The target was a MarR-family DNA-binding transcriptional regulator from Desulfobacterales.

Target sequence: MTTKNIQLKNFELFDNPAFPNRDAKGMIIHLMDLEIGAAIRRRFEAAGAAITPENFMVLGVLAAKNGTHQSQLARLTHKNRHNMTRIIASLEQKGYVQRRSDEGDKRRLLVFLTDAGRAVLEEYAPIVAEFSALLFNGLSEEELKVMQQAHLRILSNLGFKF

Starting binder: MSDEDIDLRFEGYLLELISEFAFADKPKLSAIAFDVALGDEDERRAALENITEEDILAIGEAVRNQPNRTDEDEQQLIDFLRRKRREARQ

Here is the predicted structure of the unmutated complex.
């Protein structure tokens, strides 16, 4: 059974008087995060991928801005410093990234995407694109715009700044 | 609508453009969109201080080409970036 154990039948648990917080919106966001994570992991595994979706996300950030500090990668992916150090070391061992000294602060390392890392990103990008199309199927462009703004507002209310 | 609501809207537009620019082999524009939407305070300020009018217009054109975007969306993003550039240079 894939993720059915996480799906709460008809959300009756959230409407139960024994649970003082009856606002289902936050629990739906949390369940959605869990379900999305499980589903994309299954797709990478089914493809026999050499990297995890977590690895793919790090490579994607570097493709958008090559030469990003490890601390910034950790912040953008919501990982602690120890976790990000392990991820970067693993990707470097596989030849997908390199670390170099920051000329402006030699105590900090910049992380760069290699040609091999870009090739791996491109190899698995279709899985992510197909998954994205599945996730947003049935939503209009206007619904997607409203959804994005609402999610950014919620993050801002929590004091999160990218 | 507050200034923060306006900023979040246009930062959202830039988030959507990051991958588009990266896949179109436009690393300068990708890095600008990245730094403005995702950068820390110093990276955001530096990107806005250095953004050219040519870059601003190219970003506006890119958003106009997205589904269900209008000429007004393009102009408002351009105006947002021009305002932020002025603020960063002060």
């Amino acid at each position: 059974m894939t993720t059915k154990n996480i799906q709460l039948k008809n959300f009756e648990l959230f409407d139960n008087p024994a649970f003082p917080n009856r606002d289902a919106k936050g629990m739906i966001i949390h369940l959605m995060d869990l379900e999305i994570g499980a589903a994309i992991r299954r797709r990478f595994e089914a493809a026999g991928a050499a990297i995890t979706p977590e690895n793919f996300m790090v490579l994607g950030v570097l493709a958008a801005k090559n030469g990003t500090h490890q601390s910034q990668l950790a912040r953008l992916t919501h990982k602690n410093r120890h976790n990000m150090t392990r991820i970067i070391a693993s990707l470097e061992q596989k030849g997908y990234v390199q670390r170099r000294s920051d000329e402006g602060d030699k105590r900090r390392l910049l992380v760069f995407l290699t040609d091999a890392g870009r090739a791996v990103l491109e190899e698995y990008a279709p899985i992510v694109a197909e998954f994205s199309a599945l996730l947003f199927n049935g939503l209009s462009e206007e619904e997607l715009k409203v959804m994005q703004q609402a999610h950014l507002r919620i993050l801002s209310n929590l004091g999160f700044k990218f | 609508m507050s200034d923060e609501d306006i900023d979040l809207r246009f930062e959202g537009y830039l988030l959507e453009l990051i991958s588009e620019f990266a896949f179109a082999d436009k690393p300068k524009l990708s890095a600008i969109a990245f730094d403005v939407a995702l950068g820390d305070e110093d990276e955001r300020r530096a990107a806005l201080e250095n953004i050219t009018e040519e870059d601003i217009l190219a970003i506006g054109e890119a958003v106009r080409n997205q589904p269900n975007r209008t000429d007004e969306d393009e102009q408002q993003l351009i105006d947002f970036l021009r305002r932020k550039r002025r603020e960063a240079r002060q």

All structures and outcomes here were computed, and no affinity was measured.

The first design made F10A+D40E+N68G in the starting binder. F10 had no steady contact, D40 grazed target Q72 and R75, and N68 lay against target E141 and hydrogen-bonded to K145. With these edits, the binder was predicted to grip more tightly, and it became the template, the best design so far and the base for further edits. The new residues made little contact, but binder D73 gained a salt bridge to target K145 as binder R69 left it. Glycine may have let the loop relieve that clash of positive charges.

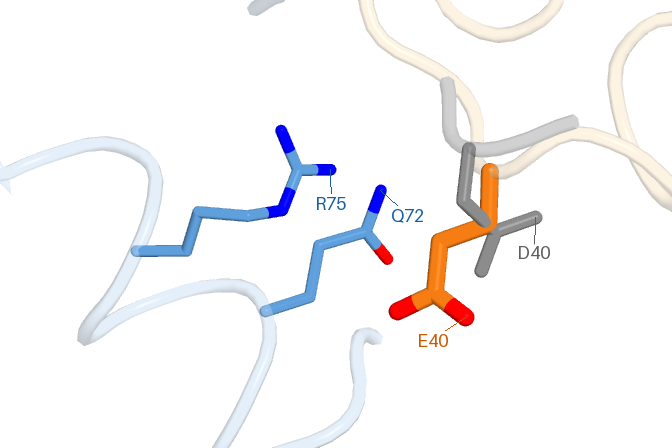
D40E beside target Q72 and R75, with the old side chain gray, the new one orange and target residues blue. These views use one predicted model apiece and draw its polar contacts as dashes; a bond that most other predictions lack is treated as absent in the text.

L8Y+R69M replaced a helix 1 leucine resting on target R153 and S156 and a loop arginine now without steady contact. This binder was modelled as binding more strongly and became the template. Y8 spread across target Q149, L152, R153 and S156, hydrogen-bonding to the serine, while M69 lay against target K145. Both probably buried more surface, and binder R9 also gained a salt bridge to target E142.

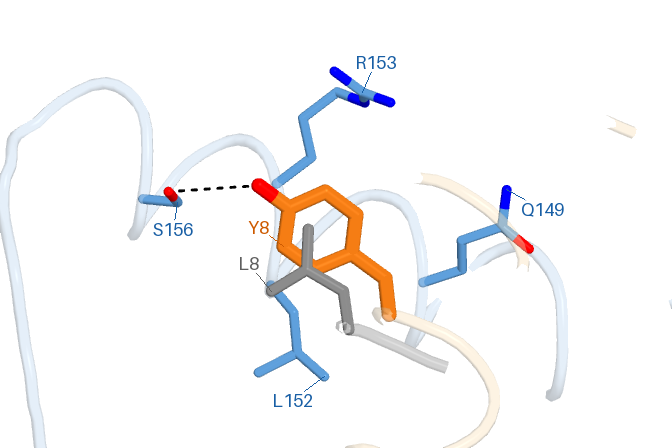
L8Y with target Q149, L152, R153 and S156.

R9Y+E43L changed charged residues in helices 1 and 3. Besides its salt bridge, R9 lay along target K145 and Q149 and hydrogen-bonded to the latter; E43 paired with target K65 and hydrogen-bonded to Q72. Relative to the template, predicted binding was far worse. No reliable pose emerged, perhaps because neither replacement could form a salt bridge.

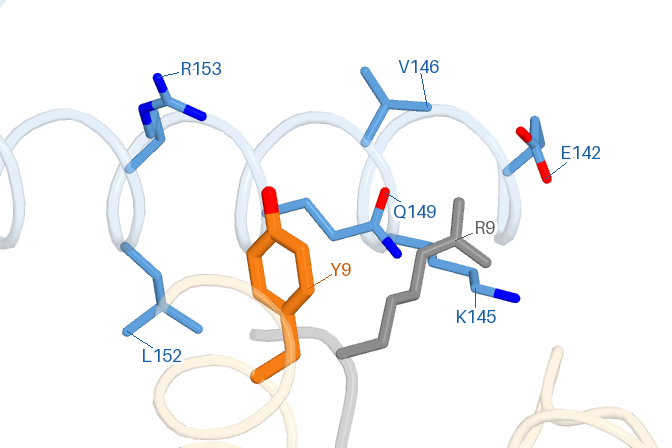
R9Y near target E142, K145 and Q149.

In I6K+E11L, both on helix 1, I6 had no steady contact and E11 only brushed target L152. The edited binder was expected to hold more tightly than the template and replaced it. K6 stayed clear of the target, whereas L11 nestled against target L152 and F162. Leucine likely suited that nonpolar patch better than a carboxylate.

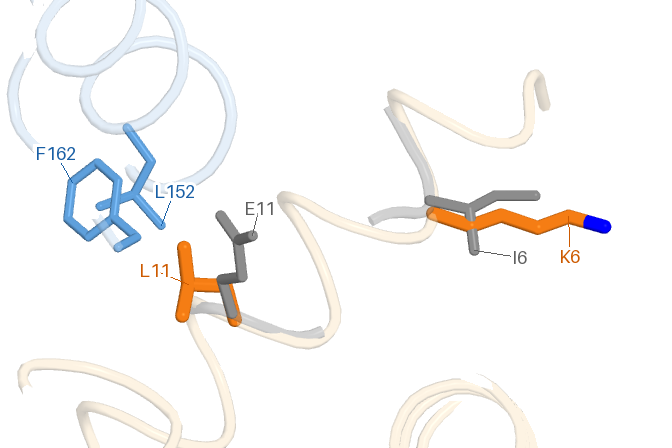
E11L and I6K, with target L152 and F162.

E16V+P67Y altered a glutamate hydrogen-bonded to target Q148 and a loop proline skimming target E141. Computed binding was much weaker than the template's. Y67 settled against E141, but V16 hardly reached Q148, and binder I18 left target A64. The lost hydrogen bond or a loop deprived of its proline could have been responsible.

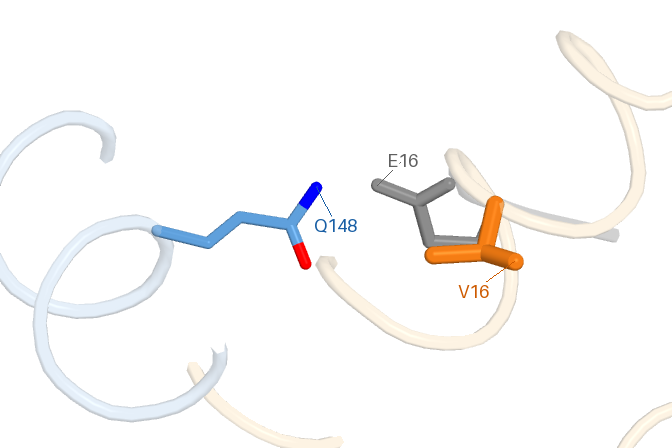
E16V beside target Q148.

Y8F+F23W removed the hydroxyl that bonded to target S156 and enlarged a ring lying on target L121. Predicted binding was about the same, and the template was kept. F8 covered the same residues as tyrosine, while W23 shifted to target E122 and A125. The ring at position 8 seemed to matter more than its hydroxyl, unless W23 offset a loss.

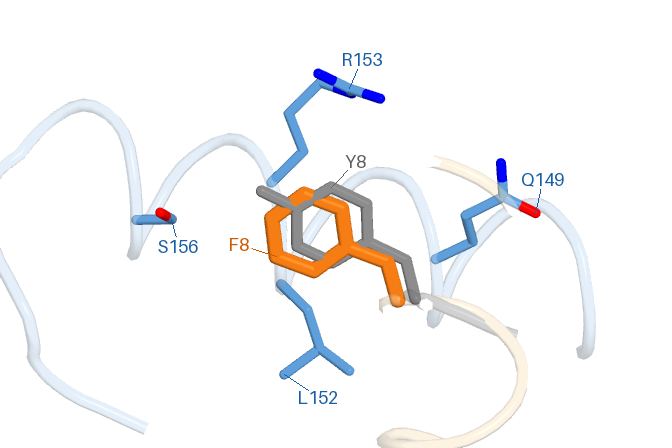
Y8F with target Q149, L152, R153 and S156.

Next came Y13F+R44K. Y13 leaned on target K145, and R44, in helix 3, lay against the target's terminal F162 and hydrogen-bonded to its backbone. The result was predicted to grip more tightly and became the template. F13 kept its contact and K44 its hydrogen bond, while binder F23 gained target A125 and binder L38 regained target F162. Slightly smaller side chains may have allowed closer seating, though the contacts gave no clear explanation.

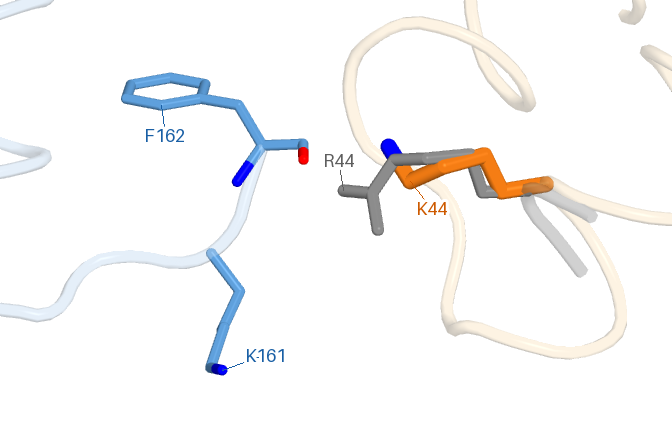
R44K near target K161 and F162.

R9K+F34H changed the arginine paired with target E142 and the helix 2 phenylalanine set among target V61, A64, K65 and L76. This binder was modelled as far weaker than the template. It found no dependable pose. Histidine was probably too polar for that largely hydrophobic site, and lysine may not have reproduced arginine's bonds.

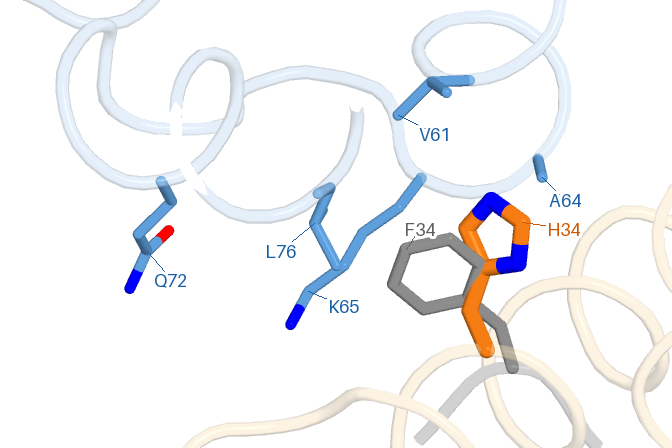
F34H among target V61, A64, K65 and L76.

In E4Q+M69F, the original glutamate formed a salt bridge with target R153 and the methionine rested on target K145. Relative to the template, predicted binding was worse. Q4 still hydrogen-bonded to R153 but lacked the charge, and F69 made no steady contact. Either loss could have contributed.

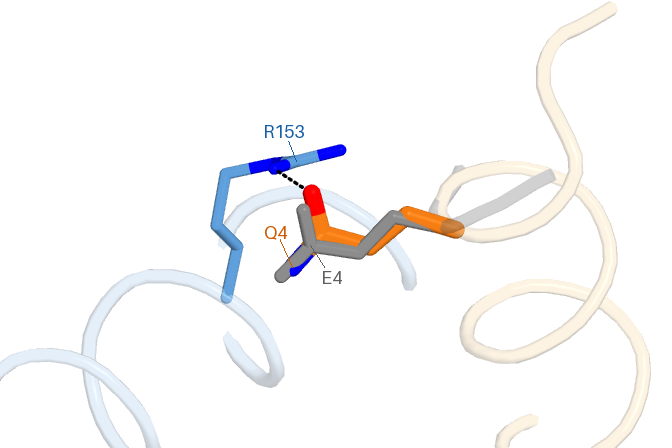
E4Q beside target R153.

R9N+E40V+M69G shortened R9, which spanned target E142, K145 and Q149; E40, by now paired with target R108; and M69, on K145. The expected grip was looser than the template's. N9 touched only Q149, V40 grazed target Q72 and R75, and G69 had no steady contact. The lost salt bridges and reduced packing on K145 were plausible causes.

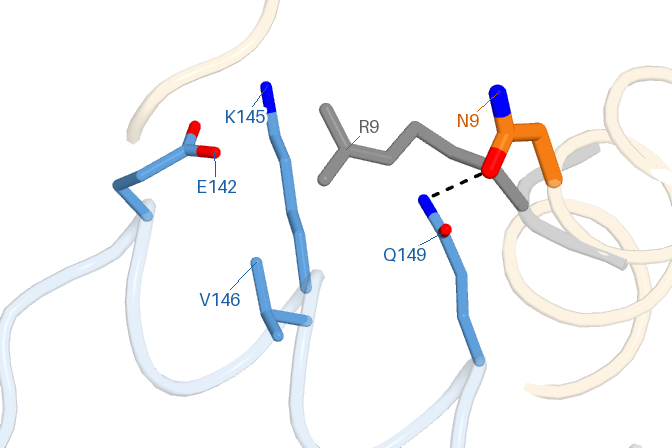
R9N near target E142, K145 and Q149.

E4Q+Y8M+R9H altered the helix 1 residues that held target R153, the stretch from Q149 to S156, and E142, respectively. Computed binding was weaker than the template's. Q4 merely lay against R153, M8 packed only on target L152, and H9 touched Q149 without reaching E142. Backbone hydrogen bonds to Q149 apparently could not replace the ring and the charge pairs.

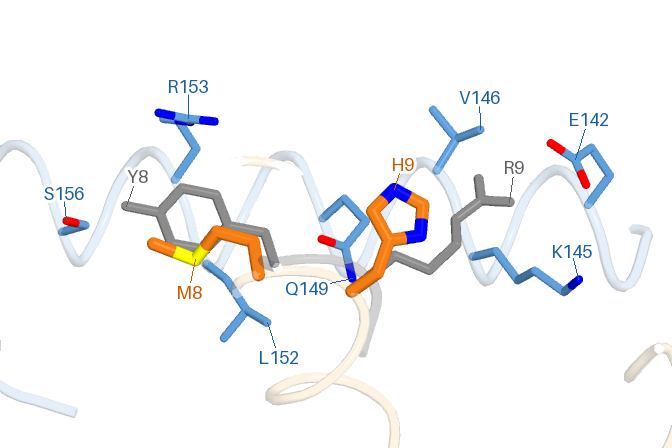
Y8M and R9H along target E142, Q149, L152, R153 and S156.

In R9K+S30V+E40L, R9 and E40 had been paired with target E142 and R108, and S30 hydrogen-bonded to the backbone of target A64. Relative to the template, binding was predicted to be far worse. V30 and L40 offered only packing, on target A64 and Q72. K9 sat near the like-charged target K145 with no bridge to E142, suggesting that positive charge alone was insufficient there.

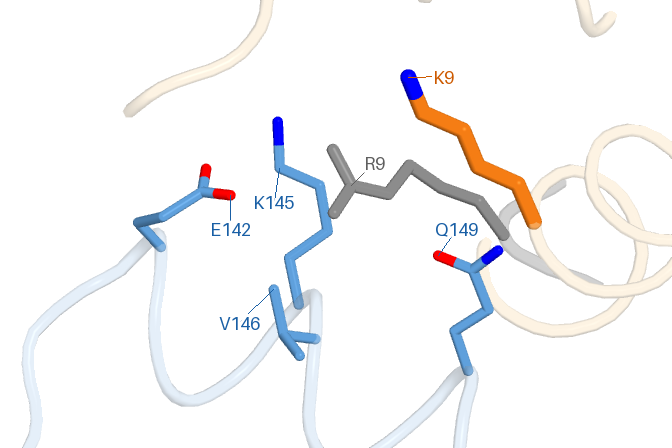
R9K near target E142, K145 and Q149.

D5T+Y8N+F23Y changed an aspartate paired with target R153, the tyrosine covering target Q149 to S156, and the ring on target L121 and A125. The modelled grip was much looser than the template's. All the new side chains made only glancing contact, and binder R9 lost target E142. Helix 1 had probably lost too much support along its length.

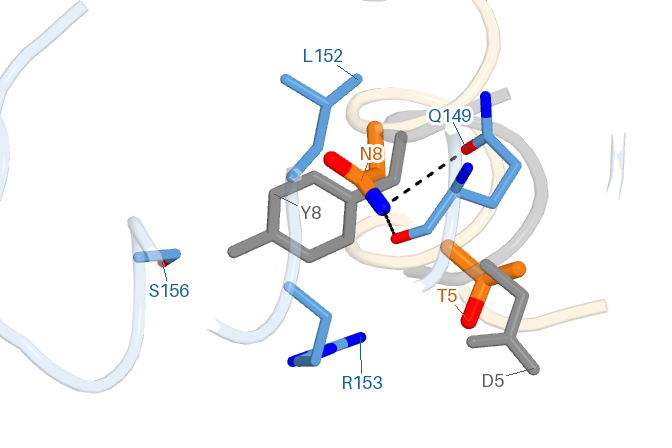
Y8N and D5T with target Q149, L152, R153 and S156.

A22V+L38K replaced an alanine brushing target A63 and A64 and a helix 2 leucine that lay on target L76 and F162, its backbone bonded to Q72 and R75. Predicted binding was far weaker than the template's. No convincing pose was found. Lysine would have brought charge to a nonpolar patch beside target R75, and valine may have added crowding.

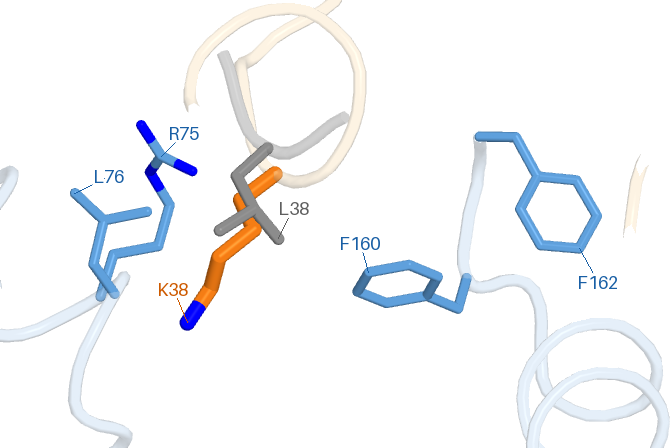
L38K near target R75, L76, F160 and F162.

E16Y+F34Q changed the hydrogen-bond partner of target Q148 and the ring among target V61, A64, K65 and L76. Relative to the template, computed binding was far worse. The binder adopted another pose, with Y16 on target G60, V61 and A64, and Q34 on target A129. Losing the hydrophobic anchor may have freed that site for the tyrosine.

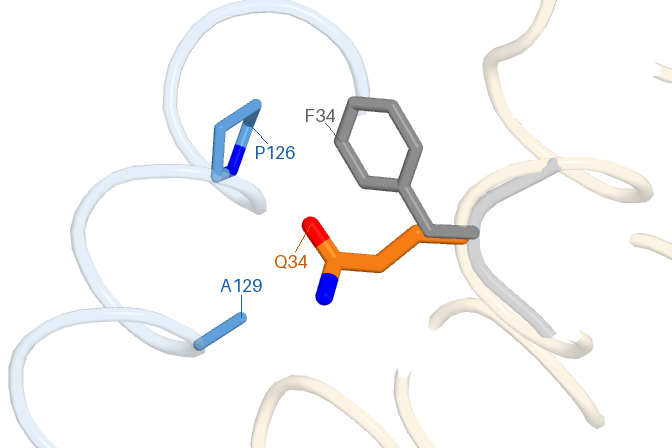
F34Q near target P126 and A129, with the old binder laid onto the new pose.

In L38M+E40F, the leucine had rested on target L76 and F162, and the glutamate had paired with target R108. The binder was expected to hold more loosely than the template. M38 kept the backbone bonds and L76 but lost F162, while F40 lay against target Q72. That new packing apparently did not cover the losses.

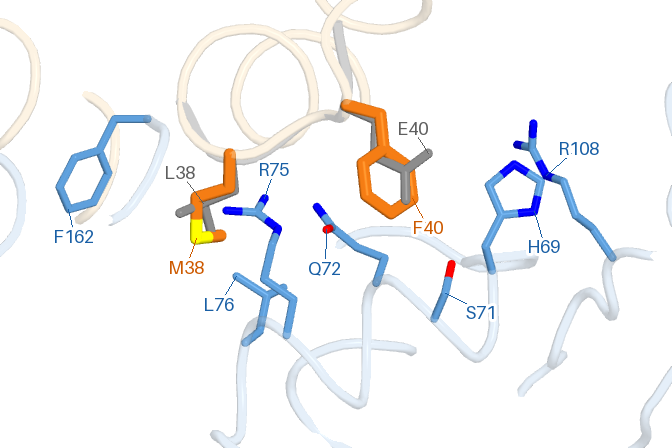
L38M and E40F with target Q72, R75, L76, R108 and F162.

R9L+D35P+K44S removed the side chains paired with target E142 and K65 and the one bonded to the backbone of target F162. This binder was modelled as much weaker than the template. It had no reliable pose. Beyond the lost polar contacts, proline may have distorted helix 2.

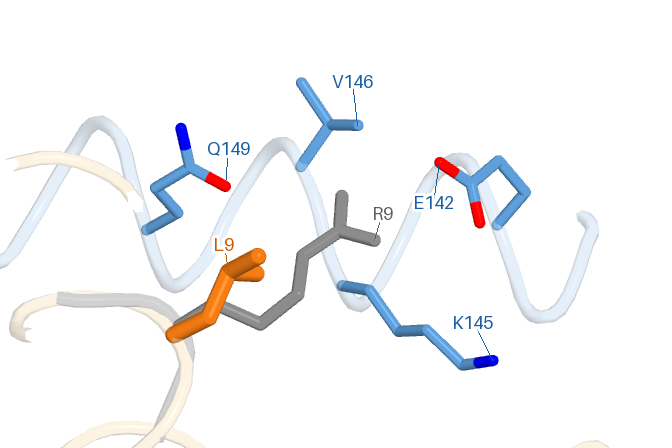
R9L near target E142, K145 and Q149, with the variant laid onto the earlier design's pose.

A31H+F34V+D35E fell in helix 2, where A31 skimmed target A64 and K65, F34 touched those along with V61 and L76, and D35 paired with K65. Relative to the template, predicted binding was far worse. E35 kept the salt bridge and H31 bonded to the backbone of target N66, but V34 reached neither V61 nor L76. Valine was probably too small to fill the site.

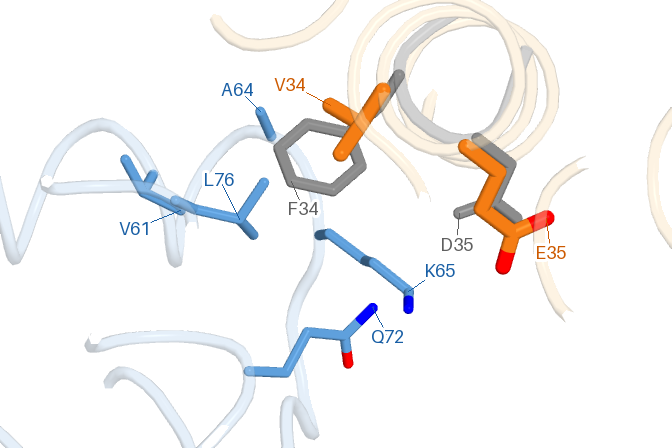
F34V and D35E with target V61, A64, K65 and L76.

The best design overall carried I6K+L8Y+F10A+E11L+Y13F+D40E+R44K+N68G+R69M. It was predicted to bind far better than the starting binder, with a confidently modelled interface.

Final binder: MSDEDKDYRALGFLLELISEFAFADKPKLSAIAFDVALGEEDEKRAALENITEEDILAIGEAVRNQPGMTDEDEQQLIDFLRRKRREARQ

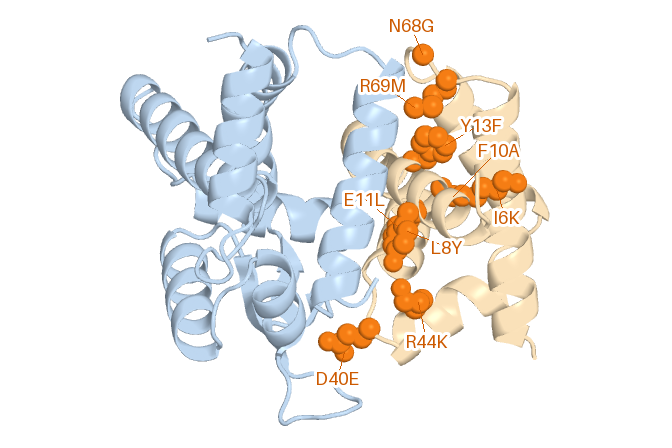
The final complex, with the target pale blue, the binder pale orange and side chains that differ from the start as orange spheres.

Because edits always came in groups, each position's role remained an inference. The predictions favored a binder with an aromatic ring at position 8 over target Q149 to S156, leucine at 11 against target L152 and F162, phenylalanine at 34 between target V61 and L76, and leucine at 38 on target L76 and F162. Binder F13 and M69 supplied nonpolar contact with target K145.

Around this packing, they favored arginine at binder position 9 for target E142 and Q149, and acidic side chains at 4 and 5 for target R153, 35 for K65, 40 for R108 and 73 for K145. Binder E16, S30 and K44 added hydrogen bonds to target Q148, A64 and F162. The changes to avoid, by these predictions, were replacing binder R9, even with lysine, putting small or polar residues at 34, dropping the ring at 8, adding charge at 38, and trading salt bridges for packing alone.